Designing a nanobody against a small heat shock protein domain

A glutamine on one strand of the target meets two different loops of the starting nanobody, hydrogen-bonding to the backbone of each. Around it lie leucines, a phenylalanine and several positively charged side chains. The target is an SHSP domain-containing protein from Pseudomonadota.

Target sequence: MHSKDLSRFMWSEALSLLDRADRLHRQFFRPAAMRAPTWEPPVDVVESANRLYVTVALPGVEPETISLSRDEEAMTICAHRAFPVGAASGARIRALEIPHGRFERRIPLPAHAFSLVEQRLHNGCLTLIFSRKEST

Starting nanobody: QVQLVESGGGLVQAGGSLRLSCAASGSINLLYDNGWYRQAPGKQRELVAAIEDDGDTNYADSVKGRFTISRDNAKNTVYLQMNSLKPGDTAVYYCNLEYRLNGKRYDYWGQGTQVTVSS

In silico complex, binder last:
């Protein structure tokens, strides 16, 4: 393989990686509608046996800014991340990819179906564990 | 830090009704439960009614069908509607807010409000 052909191949692979990364970035965080700048945090929802595991990515979020609420059909998570430390006046930003400001996400969670077992805040993740309610 | 303030207690004749209110102030950041407890003189405090984070309710057997717990999340206020009151319902009623985080339980209590039911 000629060295120019190898470069073209490697460049093609790099562009493919950038495209996949861009799609993943949009999947993790996306702008909320017409409101002030608000982001949707990424969420994993896993059901195993009688348990439902909800994990919400809130990297760099102060625990005191997290707010949870629940209605008949869903749970809503709100949080806030301050602008990054070190970005004072005169700072030169080289990359700024982790969203900051307000976060809001609504997760389907039928109240009649799931009871809360545990709440954890650890490693920049909010973890909620539910058990499935028995039908009557 | 959460503060709870009860109101609505008082003197009422048997068969009457009262509505207790409990307003919460401060930061309530997680899913939580509310409860109403009561303590008569010389007795242990007992659960009267509870409302869970999902809105599910439960009641002590002695008050089922007579008392109703409800919550207004917009006002951060929980209510206890007490109907068909009996002299045995006479007690100090306490509002409670509780949640769990990282395996630890956090409890907050109001100052209590007196309910007196006369014959």
């Amino acid at each position: 393989m000629h060295s120019k052909d190898l470069s073209r191949f490697m460049w093609s692979e790099a562009l493919s990686l950038l495209d996949r990364a861009d799609r993943l970035h949009r999947q993790f965080f996306r702008p909320a509608a017409m409101r002030a700048p608000t982001w949707e945090p990424p969420v994993d929802v896993v059901e195993s046996a009688n348990r439902l595991y909800v994990t919400v990515a809130l990297p760099g979020v102060e625990p005191e800014t997290i707010s949870l609420s629940r209605d008949e059909e869903a749970m809503t998570i709100c949080a806030h991340r301050a602008f990054p430390v070190g970005a004072a006046s005169g700072a030169r930003i080289r990359a700024l990819e982790i969203p900051h400001g307000r976060f809001e996400r609504r997760i389907p969670l039928p109240a009649h179906a799931f009871s809360l077992v545990e709440q954890r805040l650890h490693n920049g993740c909010l973890t909620l564990i539910f058990s499935r309610k028995e039908s009557t | 830090q959460v503060q709870l303030v009860e109101s609505g207690g008082g003197l009422v004749q048997a068969g009457g009704s009262l509505r207790l209110s409990c307003a919460a102030s401060g930061s309530i950041n997680l899913l939580y439960d509310n409860g109403w407890y009561r303590q008569a003189p010389g007795k242990q405090r007992e659960l009267v009614a509870a409302i869970e984070d999902d809105g599910d309710t439960n009641y002590a057997d002695s008050v089922k069908g007579r008392f109703t717990i409800s919550r207004d999340n917009a006002k951060n206020t929980v209510y206890l509607q007490m109907n068909s009151l009996k002299p045995g319902d006479t007690a100090v009623y306490y509002c409670n807010l509780e949640y769990r985080l990282n395996g630890k339980r956090y409890d907050y209590w109001g100052q209590g409000t007196q309910v007196t039911v006369s014959s």

Every structure and binding effect described here is computed, not measured. Residues are numbered sequentially along each chain, not by an antibody scheme. Each round is compared with the baseline, the best design so far.

Round 1. Say we engineer L30E and D54E into the binder. L30, in CDR1, only grazes target L68 and Q119. D54, in CDR2, rests against target R70 and A111 and forms a salt bridge with K133. Gain, loss, or no real change in binding?

Prediction: A large loss, so the baseline stays. The variant has no reliable pose to inspect. Glutamate may be too polar at position 30, or too long at 54 despite keeping the charge.

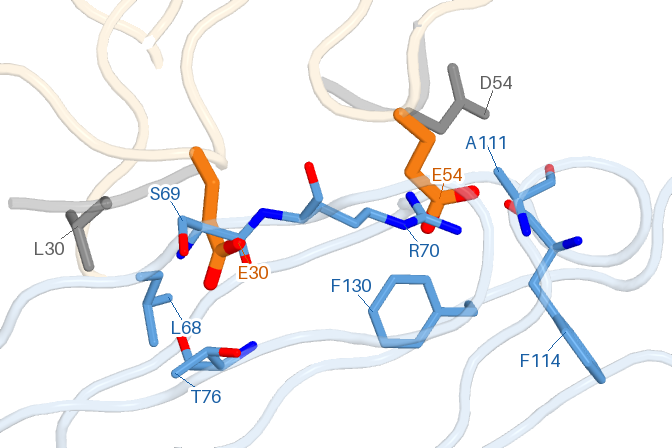
D54E and L30E laid onto the baseline pose, with old side chains gray, new ones orange, and target residues including L68, R70 and A111 blue. Dashes in these pictures mark polar contacts in a single prediction; only those that persist from model to model count as bonds in the text.

Round 2. Would you keep or drop a variant with D54W and N102Y? Binder D54 pairs with target K133. In CDR3, N102 bonds backbone to backbone with target Q119 and also hydrogen-bonds to the backbone of L121.

Prediction: Drop it; modelled binding suffers badly. No convincing complex emerges. Tryptophan cannot form the salt bridge, and either ring might crowd the interface.

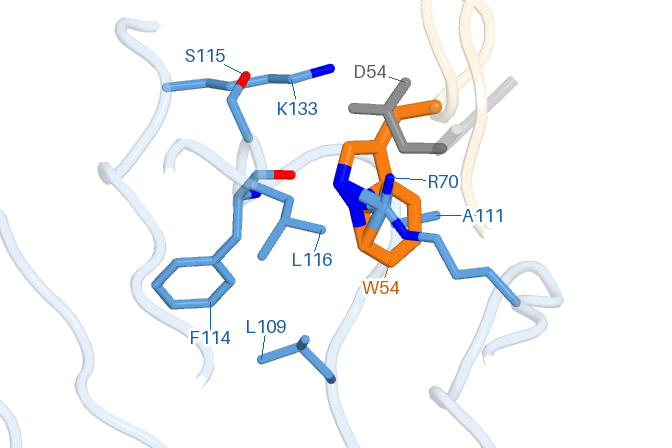
D54W beside target R70, F114, L116 and K133.

Round 3. What happens to affinity when L31E and D53T enter the binder? L31, in CDR1, nestles against target L68, S69, L116 and F130, and its backbone bonds to Q119. D53, in CDR2, forms a salt bridge with target R70 and touches L116.

Prediction: Expected affinity falls steeply, and the pair is discarded. The pose is uncertain, but placing a charge in a greasy patch and removing a salt bridge are both plausible costs.

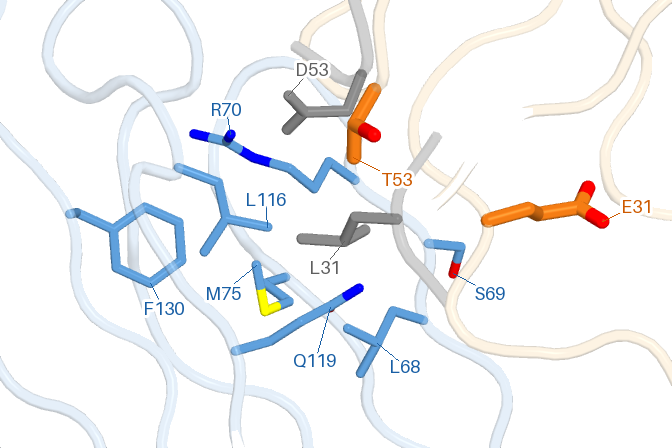
L31E and D53T among target L68, R70, L116 and F130.

Round 4. Suppose D54L and N102L replace the binder's aspartate near target K133 and its asparagine near Q119 and L121. Does binding gain, lose or stay level?

Prediction: It loses heavily, and the baseline stands. There is no dependable pose. Leucine is close to both old residues in size, which suggests that lost polarity matters at one position or both.

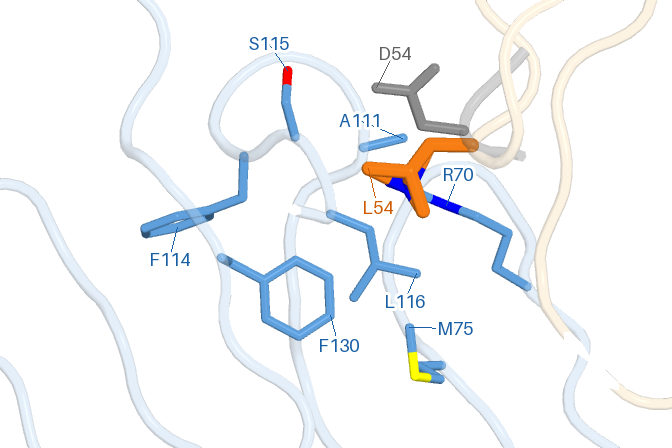
D54L near target R70, A111, F114 and L116.

Round 5. D54M and N102V change the same binder residues, facing target K133 and the Q119 strand. Would you keep this variant?

Prediction: Drop it; computed binding is far weaker. The nanobody again finds no clear placement. Methionine is flexible but uncharged, and branched valine may fit poorly against the strand.

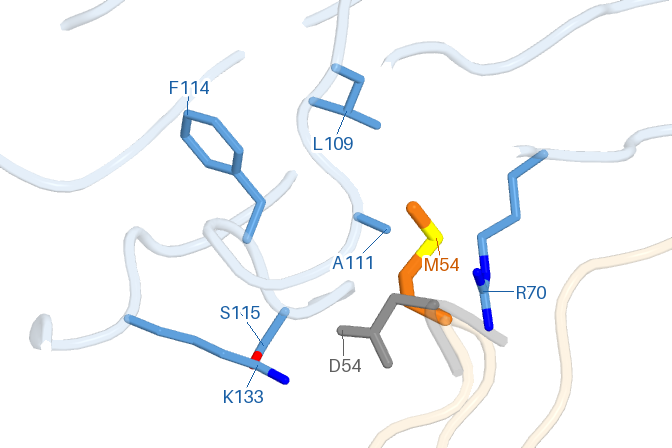
D54M with target R70, A111, F114 and K133.

Round 6. How does affinity respond to D54Y and N102W, which put aromatic rings where the binder pairs with target K133 and bonds to Q119 and L121?

Prediction: Modelled affinity falls sharply, and neither substitution is kept. No trustworthy pose explains why. The loss of D54 is a suspect shared with earlier rounds, although it has never been changed alone.

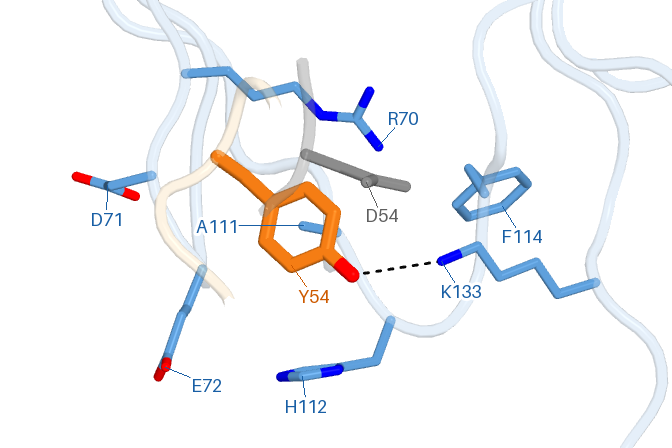
D54Y near target R70, A111, H112 and K133.

Round 7. Say we build in D53G and L101I. Binder D53 pairs with target R70 and touches L116, while L101, in CDR3, leans on target R120. Gain, loss, or no real change?

Prediction: A large loss, leaving the baseline as it is. The binding geometry is unresolved. Glycine removes the charge and may loosen CDR2, though isoleucine's different branching could also contribute.

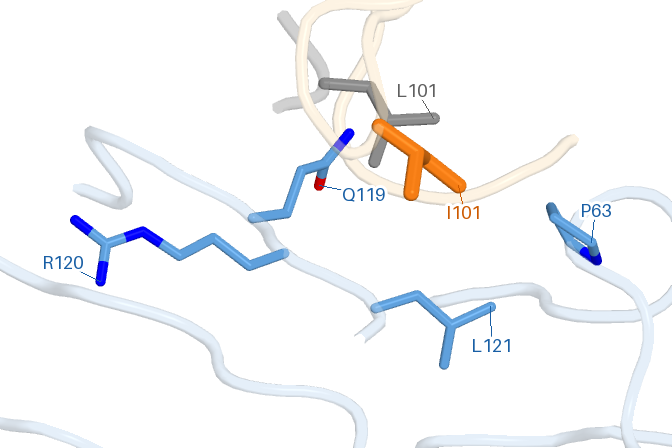
L101I beside target Q119, R120 and L121.

Round 8. Would you keep or drop L30W with N102Q? Binder L30 only brushes target L68 and Q119, and N102 bonds to the backbones of Q119 and L121.

Prediction: Keep it; modelled binding improves greatly, and this becomes the baseline. W30 lies against target I66, L68, Q119 and L126, apparently covering a largely hydrophobic surface that leucine hardly reaches. Q102 preserves the hydrogen bonds and adds contact with target R120. Either substitution, or both, could account for the gain.

Elsewhere, binder E52 gains a salt bridge to target K133, D56 a hydrogen bond to H112, and N29 one to the backbone of E64. Binder D53, D54 and L101 lose touch with target L116, A111 and R120, respectively.

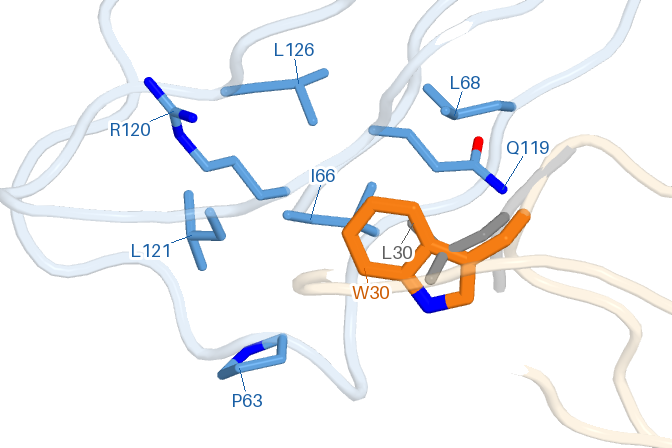
L30W among target I66, L68, Q119 and L126.

Round 9. What happens to affinity with D54N and D56K? Both of these CDR2 aspartates touch target H112 and form salt bridges with K133, and D56 also hydrogen-bonds to H112.

Prediction: Computed affinity falls, so the aspartates stay. N54 finds a hydrogen bond to the backbone of target F114, but K56 brings a positive charge close to K133. Binder E52 also loses its bridge to that lysine, and W30 its contact with target I66. Trading attraction for repulsion is the likely cost.

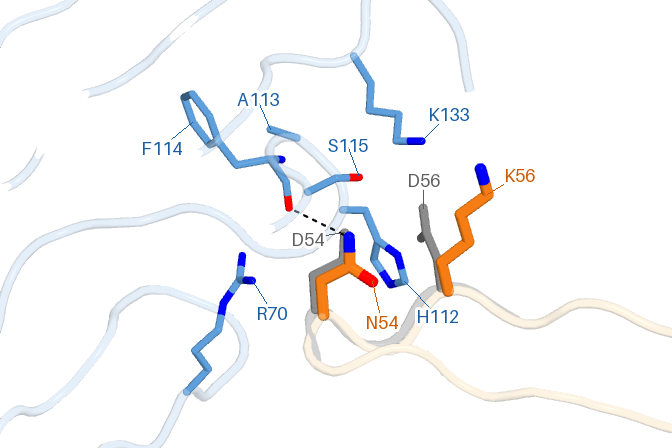
D54N and D56K near target H112, F114 and K133.

Round 10. Suppose we introduce I28L and Q102H. Binder I28, in CDR1, scarcely reaches target S67. Q102 lies against target R120 and bonds to the backbones of Q119 and L121. Is that a gain, a loss or neither?

Prediction: A gain, and both substitutions join the baseline. L28 makes no lasting target contact, and H102 has the same partners as the glutamine. Binder W30 trades target I66 for R120, and D54 gains contact with R70. These small shifts do not clearly explain the improvement.

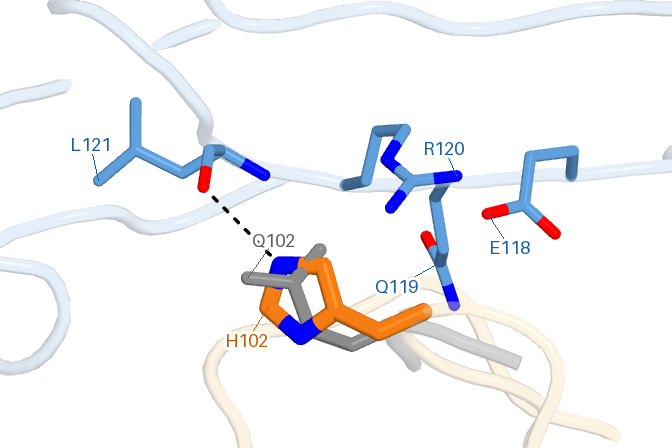
Q102H beside target E118, Q119, R120 and L121.

Round 11. W30L and H102N restore two starting residues. Binder W30 touches target L68, Q119, R120 and L126, while H102 touches R120 and bonds to Q119 and L121. Keep the variant or drop it?

Prediction: Drop it; expected binding suffers greatly. L30 again only skims the surface, and N102 keeps the hydrogen bonds but leaves target R120 to binder L101. Also lost are the contacts of binder N29, E52 and D54 with target I66, K133 and the H112 backbone, respectively. This mirrors round 8 and suggests that the added packing matters, without separating the two positions.

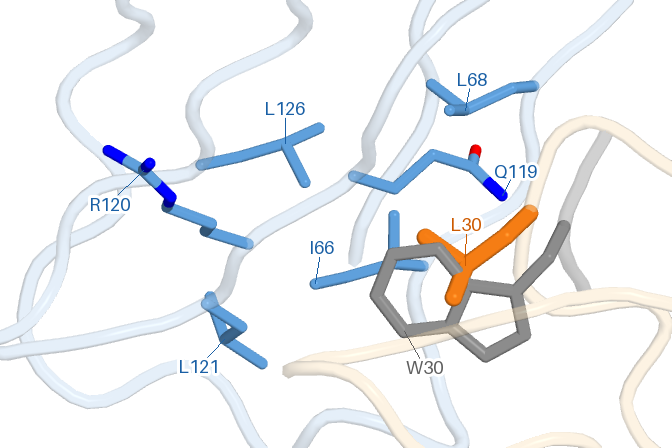
W30L among target I66, L68, Q119 and L126.

Round 12. Where does affinity go with N29L and D54W? N29, in CDR1, touches target I66 and pairs backbones with L68. Binder D54 contacts target R70 and A111, bonds to the H112 backbone and bridges to K133.

Prediction: Modelled affinity drops far below the baseline, which is retained. No credible pose is found. Leucine could in principle keep the backbone bond, so suspicion falls on D54W, as in round 2, though N29L is not cleared.

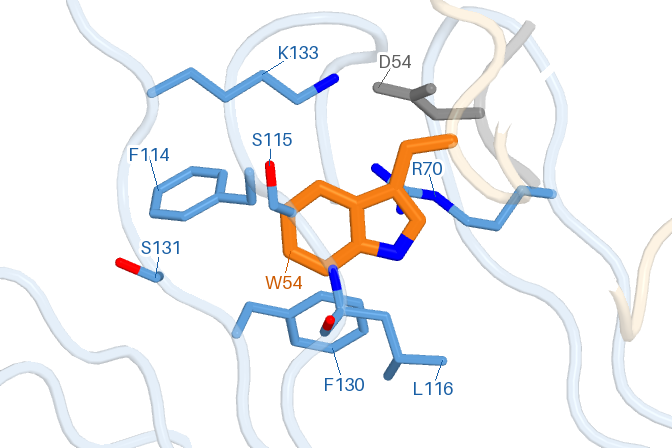
D54W laid onto the baseline pose, near target R70, F114, L116 and K133.

Round 13. Say we make L31T and D56L. Binder L31 sits among target L68, S69, R70, L116 and F130, and D56 engages H112 and K133. Gain, loss, or no real change?

Prediction: A large loss, and the pair is set aside. T31 retains only the contact with target L116 and the backbone bond to Q119. L56 still touches H112, but without the hydrogen bond or the K133 salt bridge. Binder D54 gains a bridge to target R70 and contact with H112, and N29 reaches E64. These additions apparently cannot offset the thinner packing and lost polar bonds.

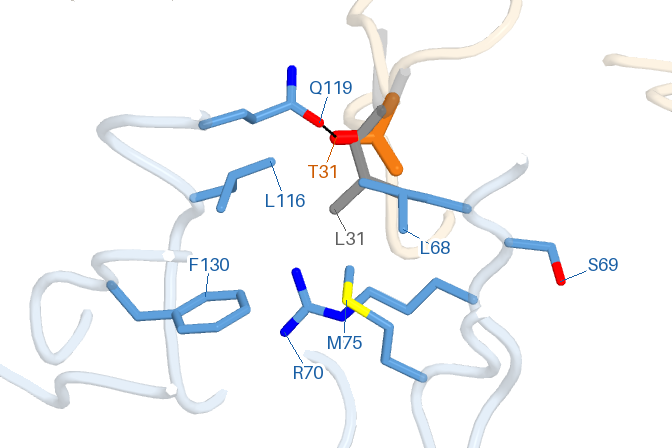
L31T among target L68, S69, L116 and F130.

Round 14. Would you keep W30N with L101E? Binder W30 spans target L68, Q119, R120 and L126, and L101 now rests on Q119.

Prediction: Drop it; computed binding is much poorer. The variant cannot be placed with confidence. Asparagine is probably too small and polar to replace the tryptophan ring, and any attraction between E101 and target R120 does not rescue the pair.

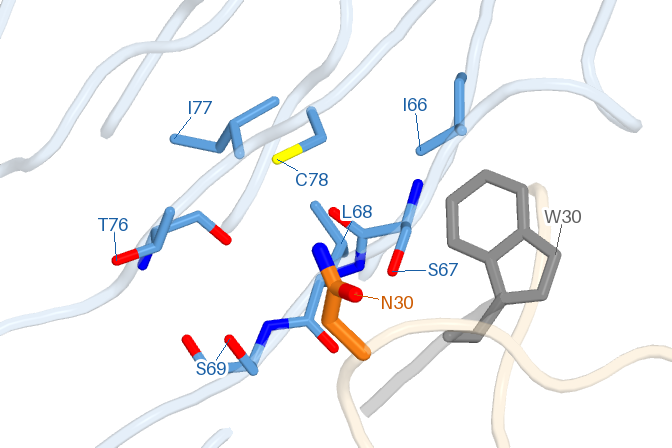
W30N laid onto the baseline pose, near target I66, S67, L68 and S69.

Round 15. What happens to affinity when E52D and D53L enter CDR2? Binder E52 forms a salt bridge with target K133, and D53 forms one with R70.

Prediction: Expected affinity falls a long way, and the baseline holds. With no settled pose, the cause can only be inferred: the shorter acid may miss K133, and leucine cannot pair with the charge of R70.

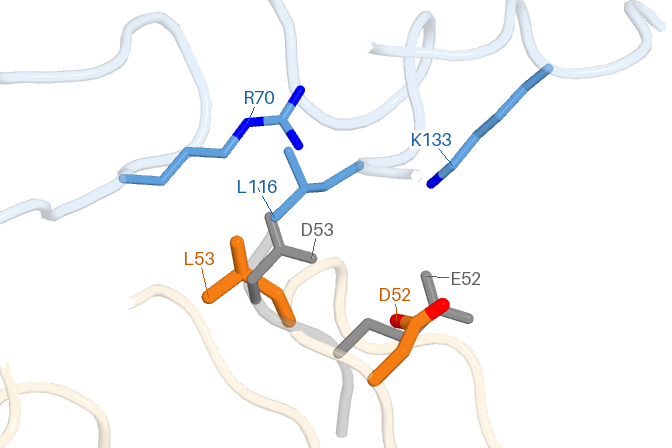
E52D and D53L with target R70, L116 and K133.

The best design overall comes from round 10 and carries I28L, L30W and N102H relative to the start. It is predicted to bind far better than the starting nanobody, with moderate confidence in the modelled interface.

Final nanobody: QVQLVESGGGLVQAGGSLRLSCAASGSLNWLYDNGWYRQAPGKQRELVAAIEDDGDTNYADSVKGRFTISRDNAKNTVYLQMNSLKPGDTAVYYCNLEYRLHGKRYDYWGQGTQVTVSS

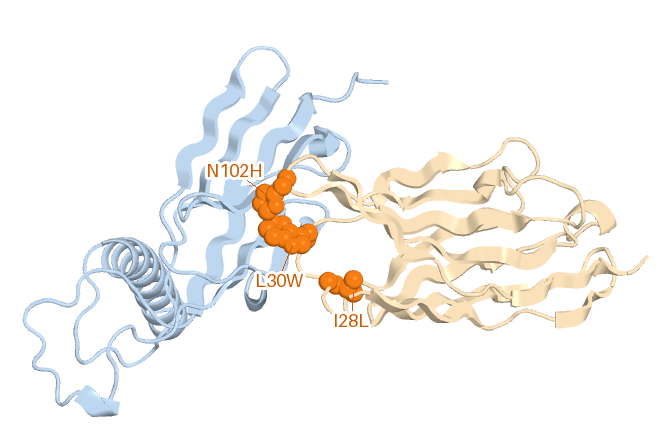
The final complex, with the target pale blue, the binder pale orange, and side chains that differ from the start as orange spheres.

For this target, the predictions favor a binder with hydrophobic bulk in CDR1: tryptophan at 30 against target L68, Q119, R120 and L126, and leucine at 31 against L68, L116 and F130. They favor an acidic CDR2, with E52, D54 and D56 around target K133, and D53 paired with R70. Hydrogen bonds from the binder's backbone tie N29 to target L68, and L31, R100 and H102 to Q119. At 102, the better designs carry histidine or glutamine, polar residues that touch target R120 while keeping the bond to the L121 backbone.

The predictions argue against removing the CDR2 acids, placing a positive charge near target K133, or putting small or polar side chains at binder positions 30 and 31. Hydrophobic residues at 102 also fare poorly, but appear only alongside the loss of D54. Because every round changes two residues, these preferences are firmer as a pattern than for any single position.